The target is a SAP domain-containing protein from Pontibacter.

Target sequence: MDKLELINGLTEVIESKHSKLSSLDLKKLKEIRKELSITKTKEEMASVVLKRMHYLQFFKEILNQLVEFFREPPS

Starting nanobody (VHH), numbered sequentially rather than by an antibody scheme: QVQLQESGGGLVQAGGSLRLSCKASGITLSTFDVTWYRQAPGKERELVAHIWADGTTATVDSVKGRFTISRDNVQNTVYLEMNNLKPEDTAVYYCNANNFRRGLNYWGQGTQVTVSS

Backbone model:
């Protein structure tokens, strides 16, 4: 899974839950996705995820996308 | 039976170093995401460092450059190397192993780290 596939997967999860999420949660999840989209390296992305983990821990489908991104070593 | 066992904690003076170990039995730790947490008295448990299954690592800003997480797959062990320790690092340190795909989550019992000024 590359970064573009991750961002698309996060978008799909956010859009599928749009009516079930508060406006604050939608805003924050979109902010986190933007932070990930502007990073350049996997290590930078890992740092963003870790900084936000106290919040992300409550969003199982989002966490699943992130865990899958960090599952496969670089080829 | 699955067990995570932390070790390597103790009393150390500020500026000192410790290496914590989280040794697993009953699971293969290399297929898990492993996280070090800490909890100081009267405070909430907080995340310190994380190693993903692919070996990517990250640490929180307050310990960046001082703490390093690593994994030894042969020993089935994850380490937290702690350098330039500060009194603010005093806490009980816990390891957590999570395999999201399999729905598995395990915690250790914790190891005390005390940093005297």
């Amino acid at each position: 899974m590359d970064k573009l596939e991750l961002i698309n997967g996060l978008t799909e999860v956010i859009e599928s839950k749009h009516s079930k999420l508060s406006s604050l949660d939608l805003k924050k999840l979109k902010e986190i996705r933007k932070e990930l989209s502007i990073t350049k390296t996997k290590e930078e992305m890992a740092s963003v995820v870790l900084k936000r983990m106290h919040y992300l821990q409550f969003f199982k489908e989002i966490l699943n996308q992130l865990v899958e991104f960090f599952r496969e070593p670089p080829s | 039976q699955v067990q995570l066992q932390e070790s390597g904690g103790g009393l150390v003076q500020a500026g000192g170093s410790l290496r914590l170990s989280c040794k697993a039995s009953g699971i293969t730790l290399s297929t898990f995401d492993v996280t070090w947490y800490r909890q100081a008295p009267g405070k909430e448990r907080e995340l310190v460092a994380h190693i993903w299954a692919d070996g990517t690592t990250a640490t929180v800003d307050s310990v960046k450059g001082r703490f390093t997480i690593s994994r030894d797959n042969v020993q089935n062990t994850v380490y937290l190397e702690m350098n330039n320790l500060k009194p603010e690092d005093t806490a009980v340190y816990y390891c957590n192993a999570n395999n999201f795909r399999r729905g598995l989550n395990y915690w250790g019992q914790g190891t005390q780290v005390t940093v005297s000024s």

All structures and binding effects here are computed predictions, not bench measurements.

## Mutant 1: A58→G and F100→Y

In this model, A58→G with F100→Y appears to leave the binder far worse than the starting design, our initial reference. Originally, A58 in CDR2 sits against target A46 and L50, and F100 in CDR3 against target K60, L63, N64 and V67. Glycine removes a methyl and tyrosine adds a hydroxyl. Either could disturb nonpolar contact, but the mutant has no reliable pose to inspect.

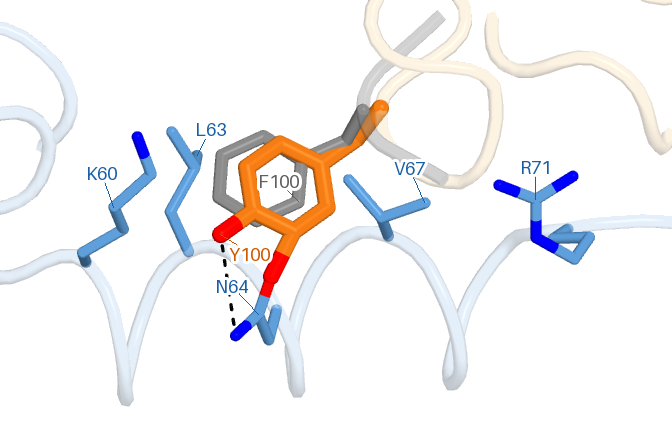
F100→Y, with the old side chain gray, the new one orange, and target K60, L63, N64, V67 and R71 blue. Dashes in these pictures mark polar contacts in a single prediction; a bond that most other predictions lack is treated as absent in the text.

## Mutant 2: H50→I and A58→I

Consider H50→I with A58→I, which is predicted to worsen binding sharply. Both CDR2 residues contact target L50 in the reference, while the mutant cannot be placed with confidence. Two branched side chains may crowd that leucine, however well they match its hydrophobicity.

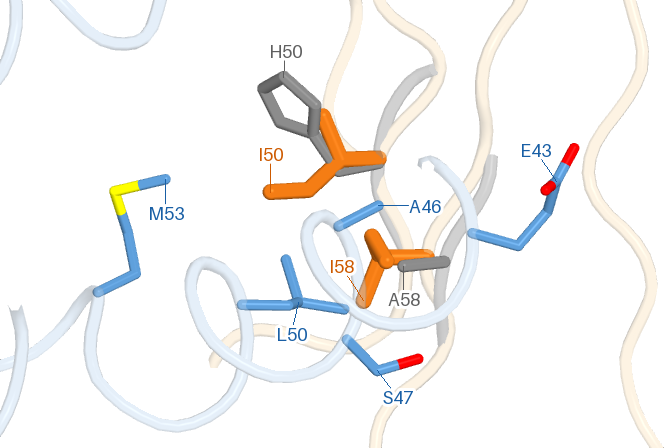
H50→I and A58→I overlaid on the reference pose, with target E43, A46, S47, L50 and M53.

## Mutant 3: T57→Q and R101→Y

With T57→Q and R101→Y installed, expect a much inferior binder. T57 in CDR2 only grazes target A46, whereas R101 in CDR3 forms a salt bridge with target E68 and lies against the like-charged target R71. Tyrosine cannot keep that bridge, but with two substitutions and an uncertain pose, the cause stays open.

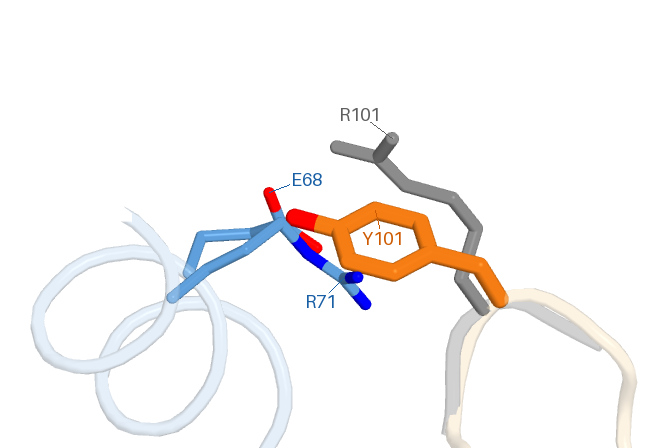
R101→Y overlaid on the reference pose, beside target E68 and R71.

## Mutant 4: A58→L and R101→Y

A58→L plus R101→Y against the reference: predicted far worse. No convincing complex emerges. Leucine adds bulk where alanine meets target A46 and L50, and tyrosine again removes the charge paired with target E68. Either or both could be responsible.

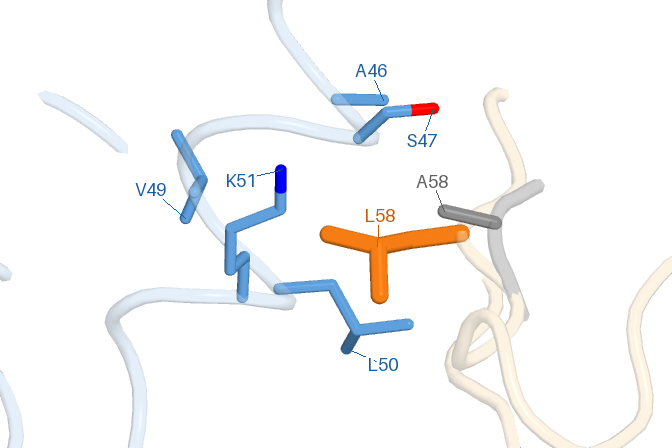
A58→L overlaid on the reference pose, near target A46, S47 and L50.

## Mutant 5: D33→P

In the model, D33→P appears to weaken binding greatly. D33 in CDR1 only brushes target V67, and the mutant's placement is unresolved, so contacts explain little. Proline restricts the backbone and might distort the loop.

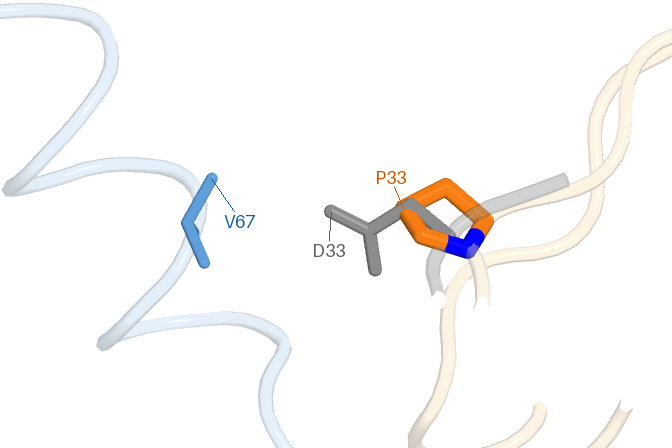
D33→P beside target V67.

## Mutant 6: R101→N

Take R101→N, which lowers predicted binding steeply. There is no dependable pose, and a short, neutral asparagine cannot reproduce the salt bridge to target E68. This single substitution suggests that the position benefits from a charged partner for the target's E68/R71 patch.

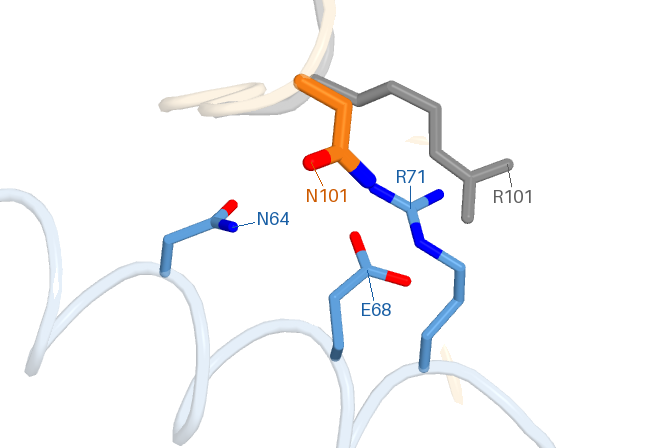
R101→N overlaid on the reference pose, with target N64, E68 and R71.

## Mutant 7: N99→T

With N99→T in CDR3, the nanobody is expected to be a far poorer binder. N99 makes only glancing contact with target R71, which does not explain the loss, and the mutant lacks a credible pose. A β-branched threonine may alter the loop's shape.

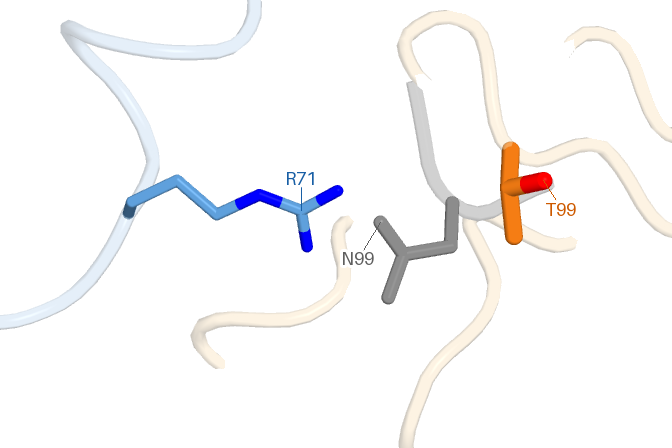
N99→T beside target R71.

## Mutant 8: W52→F

W52→F against the reference: predicted better. Phenylalanine at this CDR2 position keeps tryptophan's contacts with target A46, V49 and F70, so perhaps the smaller ring fits the same hydrophobic patch more comfortably. Elsewhere, binder R101 now also rests against target E68, binder D54 loses contact with target E72, and binder F100 lets go of target K60 and N64. W52→F is carried forward in the new reference.

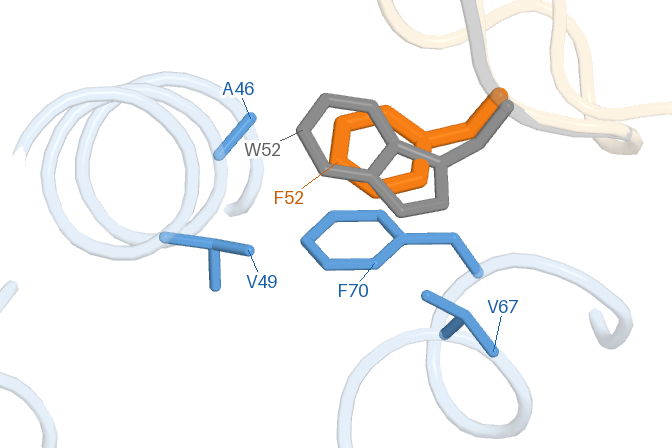
W52→F among target A46, V49, V67 and F70.

## Mutant 9: A58→H

As modelled, A58→H leaves the binder much worse at binding the target. Alanine's methyl tucks against target A46 and L50, while the histidine version finds no clear placement. The helix surface probably comes too close to admit a ring.

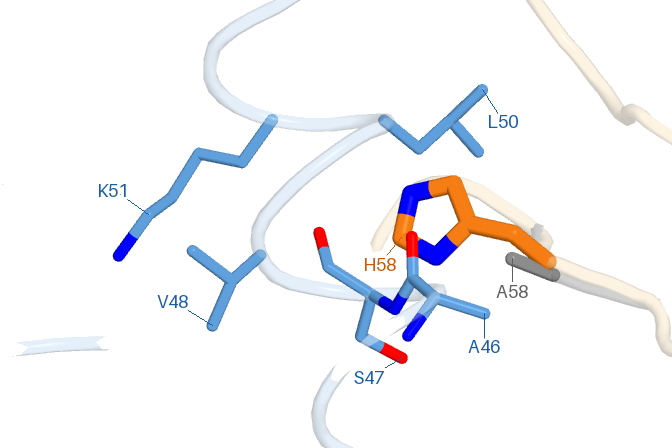
A58→H overlaid on the reference pose, near target A46, S47, L50 and K51.

## Mutant 10: H50→S

Consider H50→S, which is computed to worsen binding severely. The binder adopts a different pose, in which S50 just skims target F58 in place of histidine's contact with target L50. Serine may be too small to support the original arrangement.

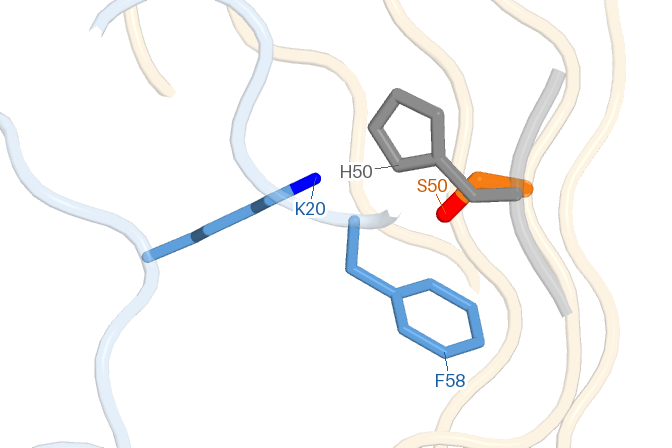
H50→S with the reference binder overlaid on the new pose, near target K20 and F58.

## Mutant 11: T56→S

With T56→S installed, the prediction is a greatly inferior binder. T56 in CDR2 leans on target F70, and the serine version has no trustworthy pose. Serine keeps the hydroxyl but drops the methyl, which suggests that the methyl matters for nonpolar contact or loop shape.

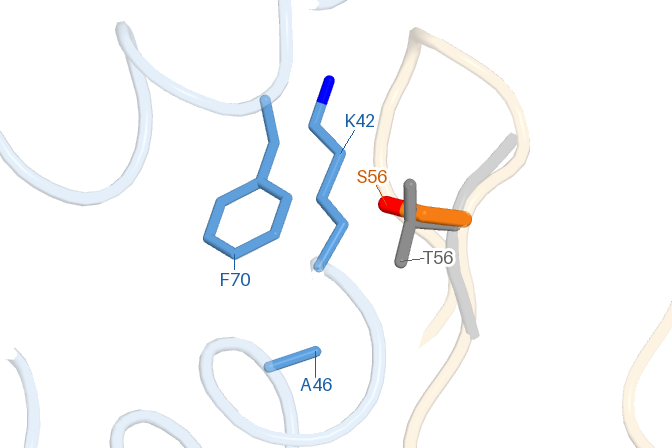
T56→S overlaid on the reference pose, with target K42, A46 and F70.

## Mutant 12: H50→Q and F100→S

H50→Q plus F100→S against the reference: computed to be far worse. The binder gives up two rings, one against target L50 and one against target L63 and V67, and its position becomes uncertain. Polar replacements plausibly cover these hydrophobic residues poorly, though their effects cannot be separated.

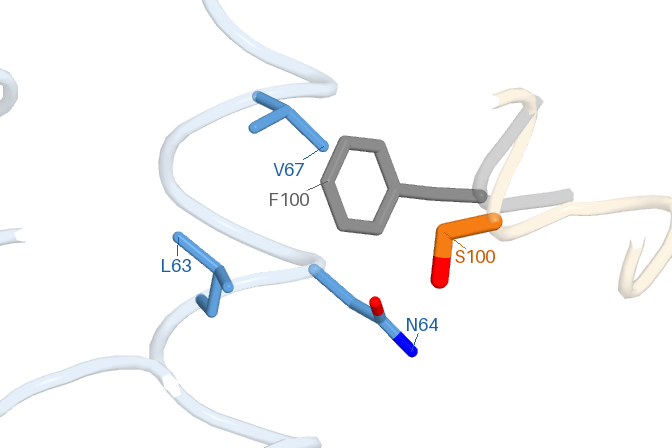
F100→S overlaid on the reference pose, with target L63, N64 and V67.

## Mutant 13: D33→N

In this model, D33→N appears to impair binding badly. Asparagine keeps roughly the same shape without the charge, yet yields no reliable complex. Aspartate's only contact is a faint one with target V67, so the interface offers no clear explanation.

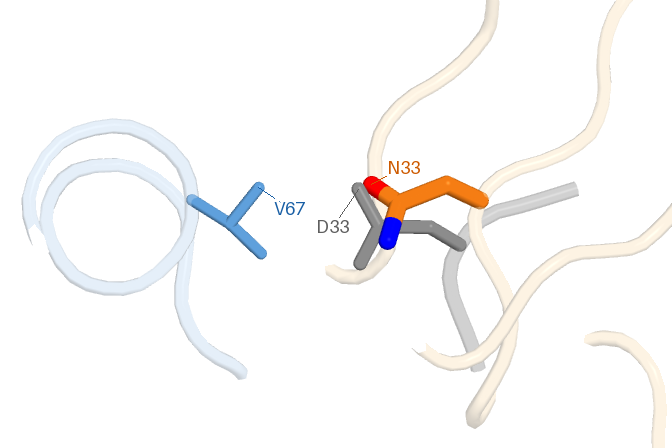
D33→N beside target V67.

## Mutant 14: A58→V

Take A58→V, which brings a large drop in predicted binding. Valine should suit target A46 and L50 chemically, but no well-defined pose results. Together with the histidine mutant, this points to a tight size limit.

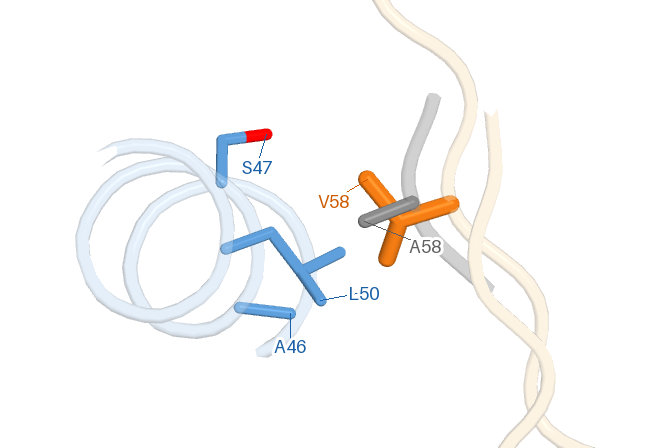
A58→V near target A46, S47 and L50.

## Mutant 15: D33→W and R101→E

With D33→W and R101→E installed, the nanobody is predicted to be a superior binder. Where D33 scarcely reaches target V67, W33 lies against target M53, L66 and V67, plausibly burying more hydrophobic surface.

Binder E101 trades arginine's salt bridge with target E68 for one with target R71, and also contacts target V67. A like charge is still nearby, now target E68 instead of R71. Neither substitution is tested alone, so the credit belongs to the pair, and both join F52 in the reference.

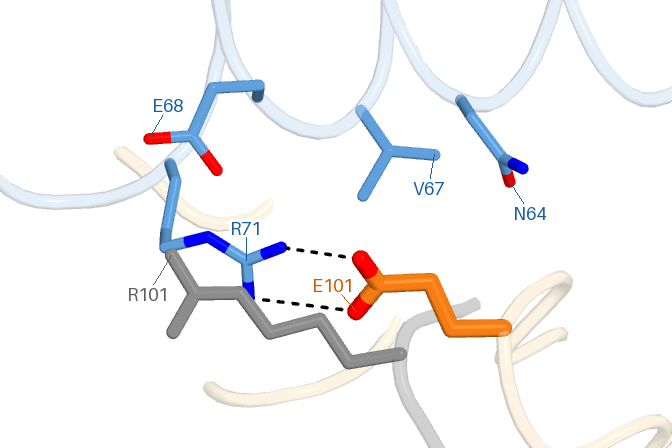
R101→E with target N64, V67, E68 and R71.

## Mutant 16: T59→R and F100→Y

T59→R plus F100→Y against the reference: far worse in the model. The pose shifts, and binder position 59 in CDR2 goes from grazing target L50 to grazing target E72. Y100 holds no consistent contact where F100 meets target L63 and V67. Binder E101 is no longer close to target E68, but any relief of repulsion apparently fails to compensate.

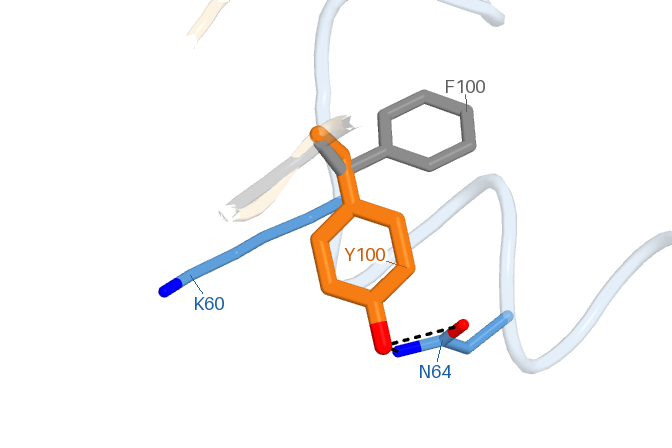
F100→Y with the reference binder overlaid on the new pose, near target K60 and N64.

## Mutant 17: D54→R

As modelled, D54→R makes the binder much worse at binding. D54 in CDR2 forms a salt bridge with target K42, rests against target F70 and shares a backbone-to-backbone hydrogen bond with it. The mutant cannot be positioned reliably, probably because arginine turns attraction to that lysine into repulsion.

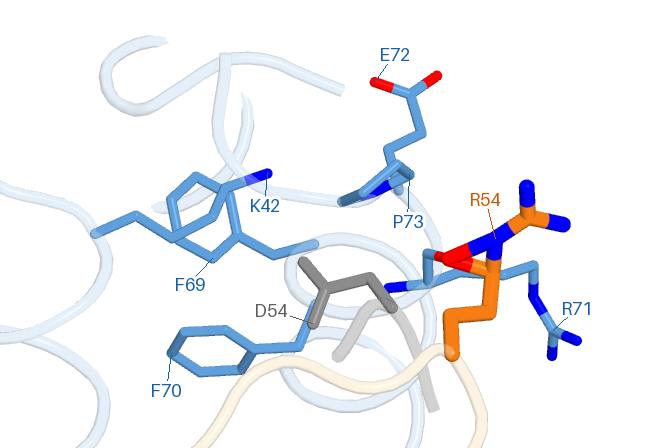
D54→R near target K42, F70, R71 and E72.

## The resulting design

The best design is mutant 15, which carries D33→W, W52→F and R101→E. It has a confidently modelled interface and is predicted to bind far better than the start.

Final sequence: QVQLQESGGGLVQAGGSLRLSCKASGITLSTFWVTWYRQAPGKERELVAHIFADGTTATVDSVKGRFTISRDNVQNTVYLEMNNLKPEDTAVYYCNANNFERGLNYWGQGTQVTVSS

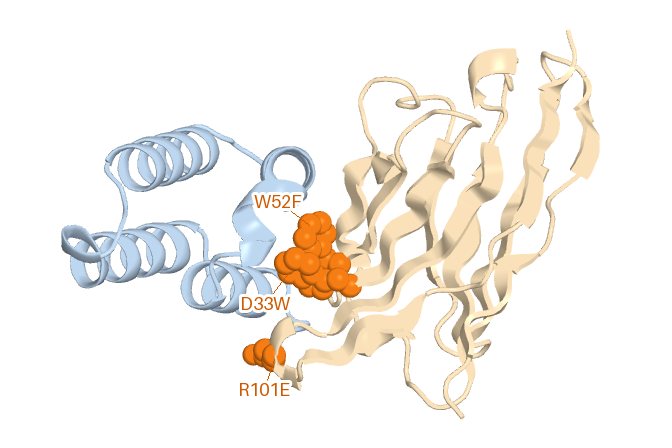
The final complex, with the target pale blue, the binder pale orange, and the substituted side chains W33, F52 and E101 as orange spheres.

## What this target wants

The predictions favor aromatic side chains against the target's hydrophobic helix surfaces. Binder W33 covers target M53, L66 and V67, and binder F100 covers target L63 and V67. At binder position 52, phenylalanine is preferred to tryptophan against target A46, V49 and F70.

Close fit seems to matter around those rings. The model favors keeping binder A58 small against target A46 and L50, and keeping binder H50 against that same leucine, which the untested framework residue L47 also contacts. It prefers threonine to serine at binder position 56, which finishes against target K42, E43 and F70.

The favored charges are acidic: binder D54 for target K42 and, in combination with W33, binder E101 for target R71.

On the binder, the predictions argue against extra bulk at 58, arginine at 54, serine at 50 and neutral asparagine at 101. Replacing F100 also fares poorly, though only in double mutants. Light contact does not make a position safe to change, as the large predicted losses from D33→P, D33→N and N99→T show.